Scientist: The surface this binder covers is a largely hydrophobic patch of strands, a loop and one face of a helix, on a DUF302 domain-containing protein from Acidithiobacillus. The binder is a nanobody, and both chains are numbered sequentially.

The target is MDNSLLAGLFHWYSPYDVAQTARQLEDALKVQGFTIFTHFDHSRAAQEVGYQMLPTEVLVFGNPKGGTPLMLAAPTLAIDLPSKILIRQDKNLTVEVFFNRRALK

The starting design is QVQLVETGGGLVQPGGSLKLSCAASGSISGLLNVGWYRQAPGKQRELVATMAGDGYTHSEDSVKGRFTISRDNAKNTVYLQMNSLKPEDTAVYYCNAVILSLGIEEYWGQGTQVTVSS

Backbone model:
């Protein structure tokens, strides 16, 4: 793996396309007690303004049971919450899922 | 906490076969993904094959038709069946798991060496 890409993010490869990957993640998140606050379809938004963009979606999710203790311990974390997952297809048609695990200390 | 241990590597002649195992210790409830990666000397680690939590799979073009990822849920073990091995398959092979619990967590094994040589 490229060490520079791992500094603030990690990612894995989904065998599904972007839409199915997003649906699978939403279902898994809900089973674990997370709320899906919203999702963004960047490729559709790009198309609406005249650009072509490979499938790209972002899920925004959270759980107060997990997020509140973090913010009580480090209140400025509120700017980085709720959590976000990026699902995108690259030029090789590979579907990647990115999660930002930013160093907190 | 989850530990991943790869086994099954070794020396094999071109055209031969090996089956790698990745045994998981600890809870894998909430499994989102497992994958096999490899790193040849002087090269970056690359994806070989991936499996979603529900069992759907994909193998990279360089190994498609030759390598198959599979899983035995009762044994908490993921496999990589490698057939028609070539010298360019020589690498350290790593198992990776992504698990959703309180957050999304990534685990790597320590790797197993596969050497394809006459």
């Amino acid at each position: 793996m490229d060490n520079s890409l791992l500094a603030g993010l990690f990612h894995w490869y989904s065998p599904y396309d972007v839409a199915q990957t997003a649906r699978q993640l939403e279902d898994a998140l809900k089973v674990q007690g997370f709320t899906i606050f919203t999702h963004f379809d960047h490729s559709r938004a790009a198309q609406e303004v005249g650009y072509q963009m490979l499938p790209t979606e972002v899920l925004v999710f959270g759980n107060p049971k997990g997020g509140t203790p973090l913010m009580l311990a480090a209140p400025t974390l509120a700017i980085d919450l709720p959590s976000k997952i990026l699902i995108r297809q690259d030029k090789n048609l590979t579907v990647e899922v990115f999660f930002n695990r930013r160093a907190l200390k | 906490q989850v530990q991943l241990v790869e086994t099954g590597g070794g020396l094999v002649q071109p055209g031969g076969s090996l089956k790698l195992s990745c045994a998981a210790s600890g809870s894998i409830s909430g499994l989102l993904n497992v994958g096999w990666y490899r790193q040849a000397p002087g090269k970056q680690r690359e994806l070989v094959a991936t499996m979603a939590g529900d069992g759907y799979t994909h193998s990279e073009d360089s190994v498609k038709g030759r390598f198959t990822i599979s899983r035995d849920n009762a044994k908490n073990t993921v496999y990589l069946q490698m057939n028609s091995l070539k010298p360019e398959d020589t690498a350290v092979y790593y198992c990776n798991a992504v698990i959703l619990s309180l957050g999304i967590e990534e685990y790597w094994g320590q790797g197993t060496q596969v050497t394809v040589s006459s």

How does it sit?

Colleague: Its CDR2 covers target P15 and Y16, while CDR1 and CDR3 surround target W12 and reach the helix. Framework residues Y37 and L47 rest on target Y13. All structures and binding effects here are computed, not measured, and may be mistaken.

Scientist: Take D to Q at position 54, in CDR2. The aspartate lies against target Y16 and hydrogen-bonds to it and to Q24. Does this mutant outperform the starting design?

Colleague: No, it is predicted to do far worse, and no reliable binding arrangement emerges. Glutamine is longer and uncharged, so it may be unable to reproduce those bonds.

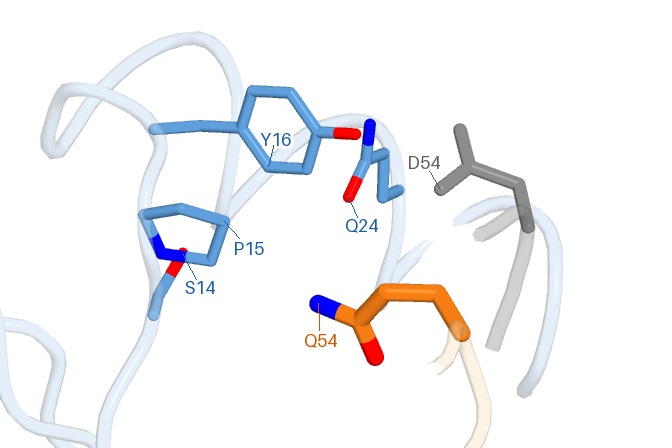
D to Q at position 54 near target Y16 and Q24, with the old side chain gray, the new one orange and target residues blue. Here and below, any dashes link polar atoms that lie close in one sampled model; some don't hold up in repeat predictions, and the text doesn't count them.

Scientist: The start remains our working design, then. Try N to S at position 33 in CDR1 with L to Y at position 100 in CDR3. N33 touches target W12, and L100 meets helix residues A28, L29 and Q32. What happens to the bound state?

Colleague: It is predicted to be destabilised. S33 still touches W12, but Y100 trades target A28 for F34, and the binder shifts, losing its framework contacts with target Y13 while CDR2 picks that residue up. The bulkier ring may force the move, though the serine could contribute.

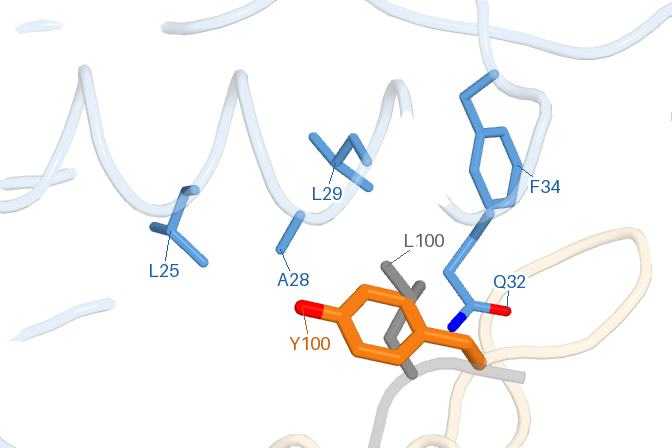
L to Y at position 100, with target A28, L29, Q32 and F34.

Scientist: Consider G to E at position 30 in CDR1 and A to G at position 52 in CDR2. G30 grazes target Q32, and A52 sits against target P15 and Y16. Do they cost us anything?

Colleague: Yes, predicted binding drops. E30 now leans on Q32, but G52 hardly reaches its partners, and binder E106 loses its salt bridge to target R101. The alanine's methyl may fill a useful space, although neither mutation is seen alone.

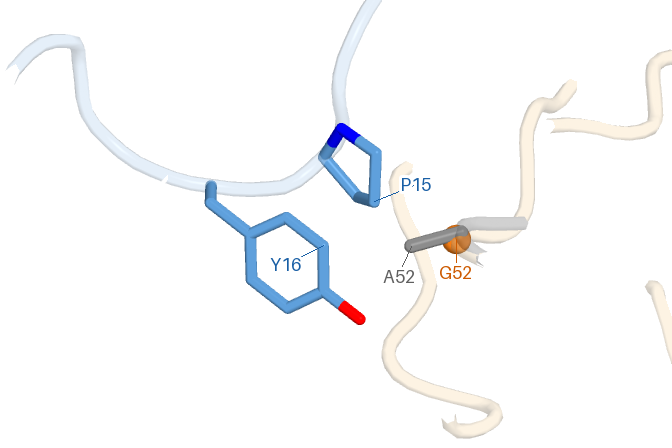
A to G at position 52, beside target P15 and Y16.

Scientist: Now Y to F at position 56, which rests on target P15 and Y16, plus L to E at position 100, against the target helix. I claim this binds about as well as the working design. True or false?

Colleague: False; it is predicted to bind much worse, with no dependable placement. A charge beside target A28 and L29 seems likelier to hurt than a missing hydroxyl, but the two effects can't be separated.

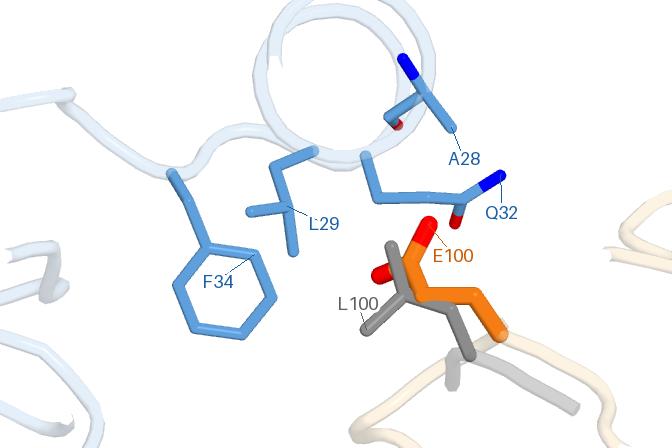
L to E at position 100, with target A28, L29, Q32 and F34.

Scientist: Is L to W at position 102 an improvement? That CDR3 leucine only brushes target F34.

Colleague: No, it is a large predicted step backward, and the complex becomes uncertain. So light a contact doesn't explain it; perhaps the big ring disturbs the loop's shape.

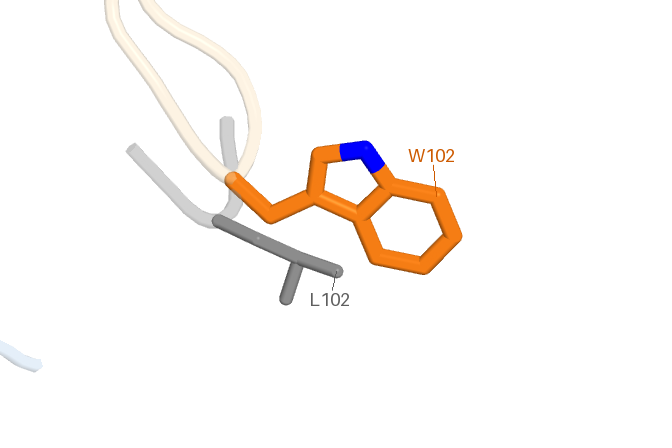
L to W at position 102, with no target residue near enough to draw.

Scientist: Next are M to Y at position 51 in CDR2 and I to F at position 104 in CDR3. M51 skims target P15, while I104 nestles among target F10, W12, I85 and F99. Is this a better binder?

Colleague: No, it is expected to be far poorer, with no trustworthy fit. The hydrophobic cluster may lack room for a rigid ring, or the tyrosine may distort CDR2.

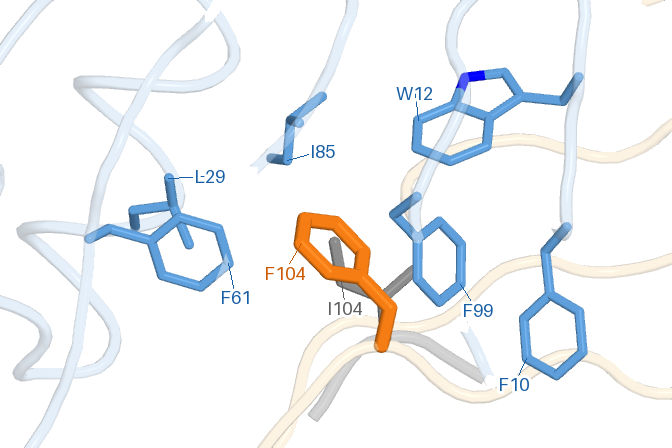
I to F at position 104, among target F10, W12, I85 and F99.

Scientist: Take L to A at position 32 and D to G at position 54. L32, in CDR1, touches target W12 and L25, and D54 bonds to target Y16 and Q24. Does the mutant beat the working design?

Colleague: No, its predicted binding is much weaker, and it finds no convincing position. Trimming both side chains presumably sacrifices hydrophobic contact and hydrogen bonds together.

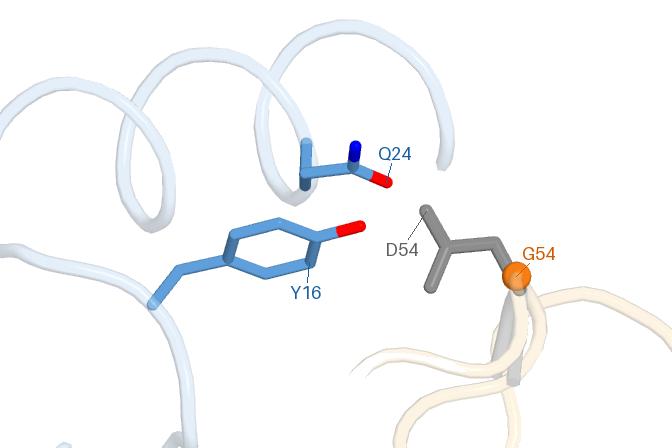
D to G at position 54 near target Y16 and Q24, with the mutant laid onto the earlier design's pose.

Scientist: How do Y to L at position 56 and S to K at position 101 affect the bound state? Y56 covers target P15 and Y16; S101, in CDR3, just reaches target Q32 and F34.

Colleague: It is essentially unaltered in the prediction, so we keep the working design. L56 keeps both partners, K101 only grazes F34, and binder T50 slips off target P15. Position 56 apparently needs no aromatic ring.

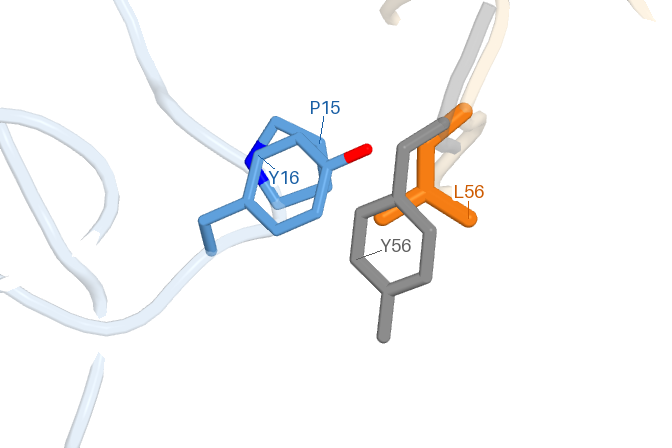
Y to L at position 56, beside target P15 and Y16.

Scientist: Try V to A at position 34 in CDR1 and G to D at position 103 in CDR3. Neither residue has a lasting contact with the target. Is there a cost?

Colleague: No, predicted binding improves, and this becomes the working design. D103 hydrogen-bonds to target S83 and forms a salt bridge with target R102, while A34 makes no steady contact. An acid beside arginine is a plausible source of the gain, though A34 could help indirectly.

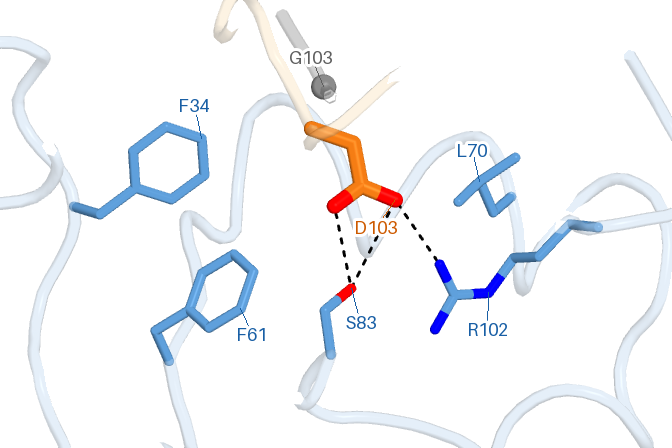
G to D at position 103, with target F34, S83 and R102.

Scientist: On that design, make D to T at position 54 and S to E at position 101. D54 lies against and bonds to target Y16, and S101 brushes target F34. Binding stays about equal: true or false?

Colleague: False; the computed binding is far worse. T54 loses Y16 and scarcely meets target Q24, while E101 still only brushes F34. Binder L32, L100 and I104 also lose target L25, A28 and W12, respectively. The aspartate looks like an anchor, though the added glutamate may share the blame.

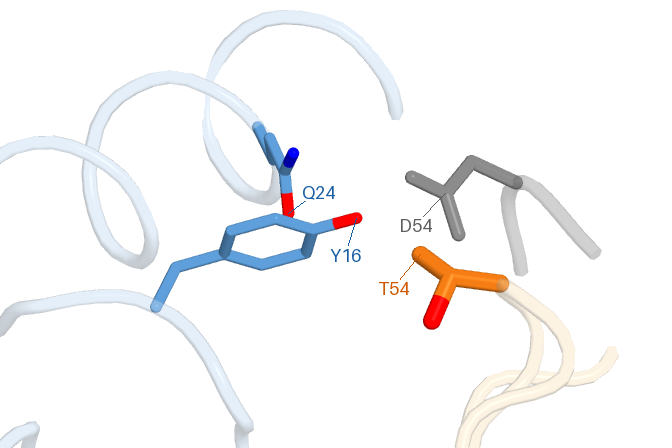
D to T at position 54, near target Y16 and Q24.

Scientist: What about E to Q at position 106 alone? This CDR3 glutamate touches target F10, F99 and R101, making a salt bridge with the arginine. Is that an improvement?

Colleague: Yes, a predicted improvement, and we carry it forward. Q106 stays on F10 and hydrogen-bonds to the backbone of target H11. The salt bridge goes, and binder L32 and I104 leave target W12. An amide can donate a hydrogen bond, unlike a carboxylate, and probably sits more comfortably beside an aromatic ring.

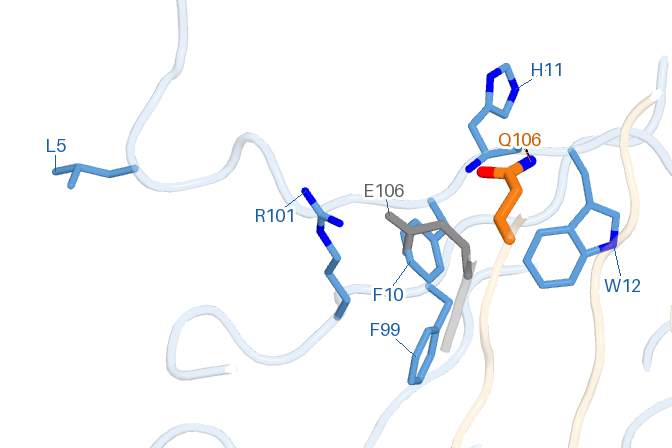
E to Q at position 106, with target F10, H11, F99 and R101.

Scientist: Consider N to V at position 33 and H to F at position 58. N33 now touches target W12 and bonds to the backbone of Y13; H58, in CDR2, rests on target P15. Is this the better binder?

Colleague: No, it is predicted to be poorer. V33 keeps W12 but loses the bond, and F58 keeps P15 while adding target T94. Binder T50 also loses both P15 and its own bond to Y13. That stretch of target backbone seems to want polar partners.

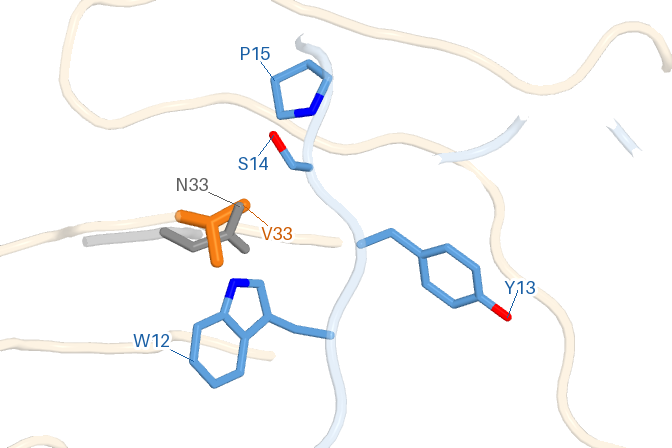
N to V at position 33, beside target W12 and Y13.

Scientist: Take A to V at position 52 and Y to T at position 56, both against target P15 and Y16. Does that outperform the working design?

Colleague: No, it falls far short in the prediction. V52 keeps both contacts, T56 bonds to Y16 but leaves P15, and binder I104 regains target W12. However, binder T50 loses its bond to target Y13, and D54 no longer lies against Y16. Branching close to the backbone at either position may crowd CDR2.

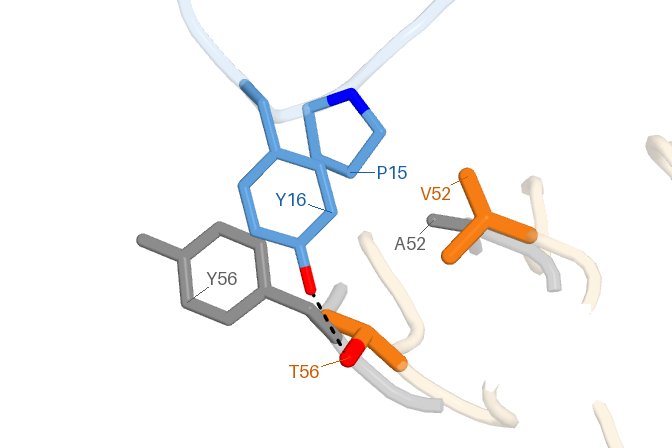
A to V at position 52 and Y to T at position 56, with target P15 and Y16.

Scientist: Now Y to G at position 56, again over target P15 and Y16, with H to K at position 58, on P15. How does the bound state respond?

Colleague: It is predicted to be stabilised, so both mutations join the working design. G56 bonds to Y16 through its backbone, and K58 keeps P15. Binder L32 gains a backbone bond to target Q24, while D54 loses its bond there. Glycine may let the loop settle closer, but the lysine could matter too.

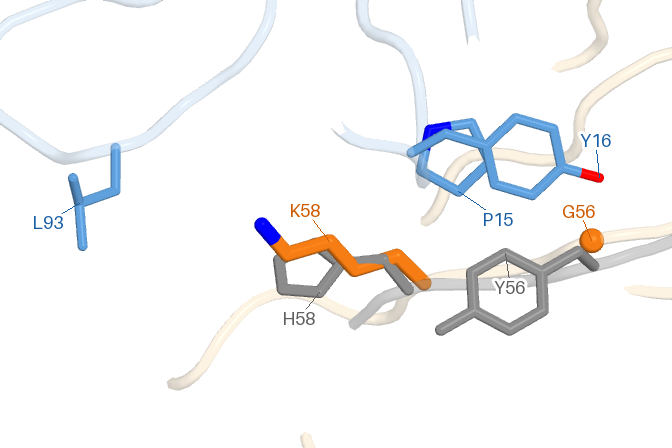
Y to G at position 56 and H to K at position 58, with target P15, Y16 and L93.

Scientist: Does V to W at position 98 cost anything? That CDR3 valine touches target W12.

Colleague: Yes, some predicted binding is lost. W98 reaches target F10 as well as W12, and binder L32 regains W12. But binder Q106 loses F10 and its bond to target H11, so the tryptophan seems to displace a useful neighbour.

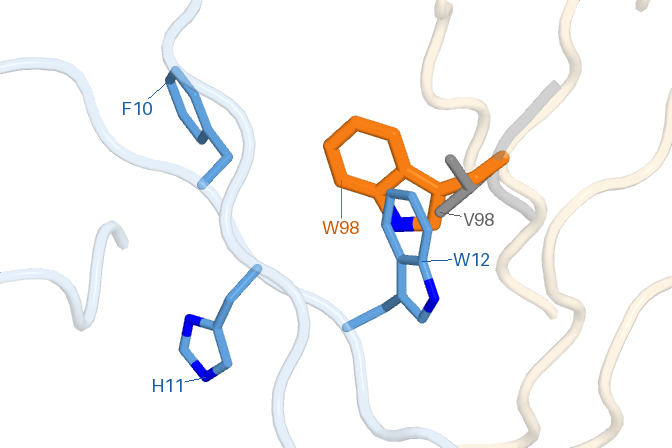
V to W at position 98, with target F10, H11 and W12.

Scientist: Try D to W at position 103 and Q to Y at position 106. D103 now pairs with target R101, and Q106 touches target F10 and bonds to the H11 backbone. True or false: this binds about equally?

Colleague: True, as modelled, and the working design stays. W103 has no lasting contact, but Y106 keeps the backbone bond and lies against F10 and H11, while binder I104 gains F10. The added packing may offset the lost salt bridge.

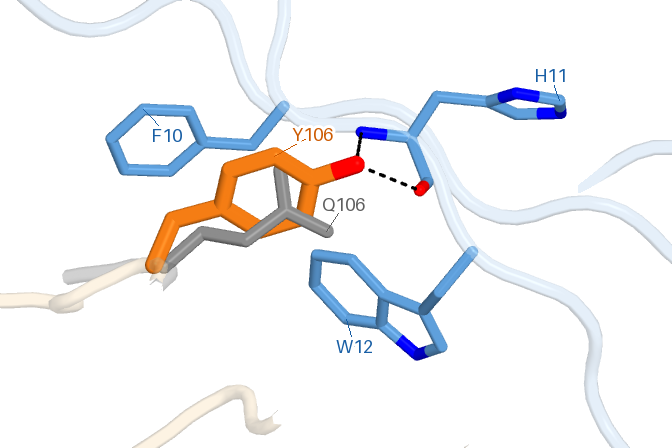
Q to Y at position 106, with target F10, H11 and W12.

Scientist: Are V to Y at position 98 and L to P at position 100 an improvement? V98 touches target W12, and L100 now meets target L29, Q32 and F34.

Colleague: No, they are a major predicted setback, leaving the binder's placement in doubt. Tyrosine may crowd the site as tryptophan seems to, and proline could bend CDR3 away from the helix.

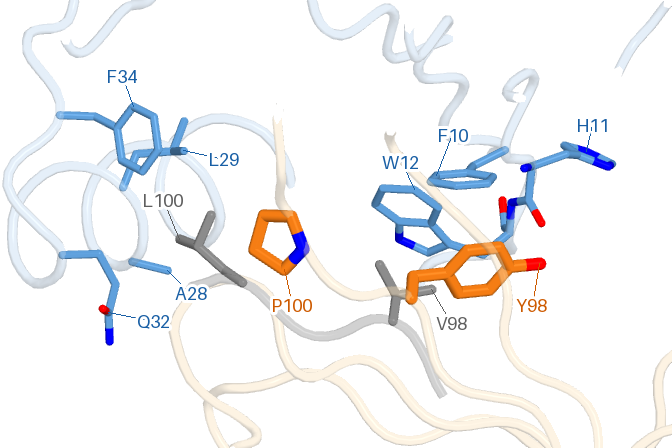
L to P at position 100 and V to Y at position 98 near target W12, L29, Q32 and F34, laid onto the earlier design's pose.

Scientist: Take I to L at position 99 and L to S at position 102, both in CDR3. I99 has no steady target contact, and L102 skims target F34. Is the mutant a better binder?

Colleague: No, they are predicted to be on par, and neither mutation is kept. L99 stays clear of the target and S102 still skims F34. Position 102 appears to tolerate shrinking better than enlargement.

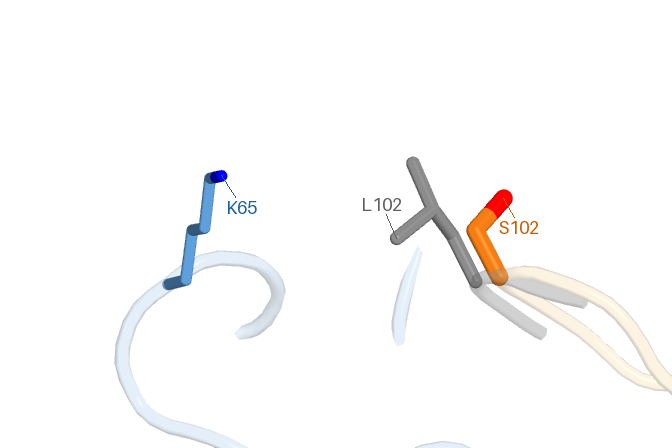
L to S at position 102, near target K65.

Scientist: Consider L to F at position 32 and G to Y at position 55. L32 touches target L25 and bonds through its backbone to Q24; G55, in CDR2, grazes target Y16. Does this outperform the working design?

Colleague: No, it is expected to underperform. F32 spreads across target W12, Q24, L25 and A28 but loses the backbone bond, and Y55 makes no lasting contact. Binder D54 regains its bond to Q24, while L100 leaves target F34. Either ring may unsettle its loop, outweighing the wider contact.

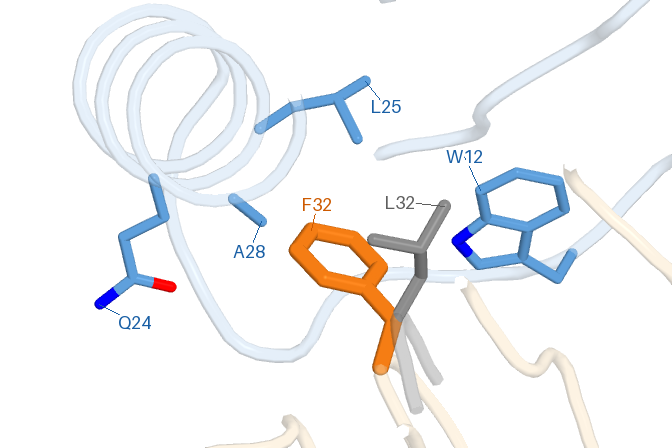
L to F at position 32, with target W12, Q24, L25 and A28.

Scientist: Which design comes out best overall?

Colleague: The one with V to A at position 34, Y to G at 56, H to K at 58, G to D at 103 and E to Q at 106. It is predicted to bind far better than the start, with a confidently modelled interface.

Its sequence is QVQLVETGGGLVQPGGSLKLSCAASGSISGLLNAGWYRQAPGKQRELVATMAGDGGTKSEDSVKGRFTISRDNAKNTVYLQMNSLKPEDTAVYYCNAVILSLDIEQYWGQGTQVTVSS

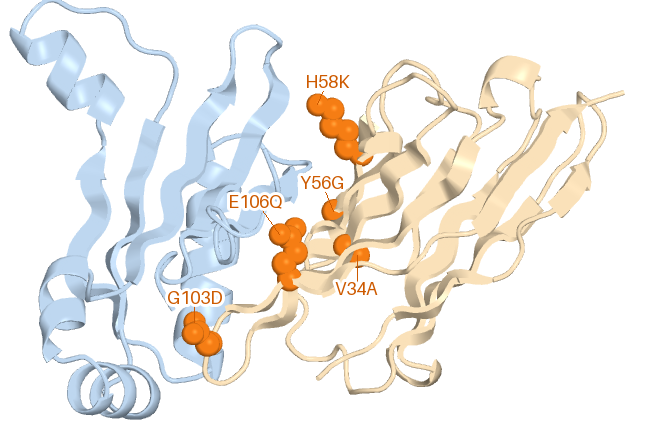
The final complex, with the target pale blue, the binder pale orange and side chains that differ from the start as orange spheres.

Scientist: So what does this target want from a binder?

Colleague: The predictions favor compact hydrophobic side chains on its greasy surfaces: binder L32 on target L25, V98 on W12, L100 on L29 and F34, and I104 on I85 and F99. They also favor polar partners for its backbone, with binder N33 and T50 bonding to target Y13, and glutamine or perhaps tyrosine at 106 bonding to target H11. Framework Y37 and L47 cover Y13 as well.

Around target P15 and Y16, they favor a close-fitting CDR2, with alanine at 52, aspartate at 54, and glycine at 56 paired with lysine at 58. Binder D103 and E105 meet the charge of target R101, though the acid at 103 appears replaceable when 106 is tyrosine.

They weigh against replacing D54 or putting tryptophan at 98 or 102. With less certainty, since these come in paired mutations, they also disfavor rings at 32 or 104, and tyrosine, glutamate or proline at 100.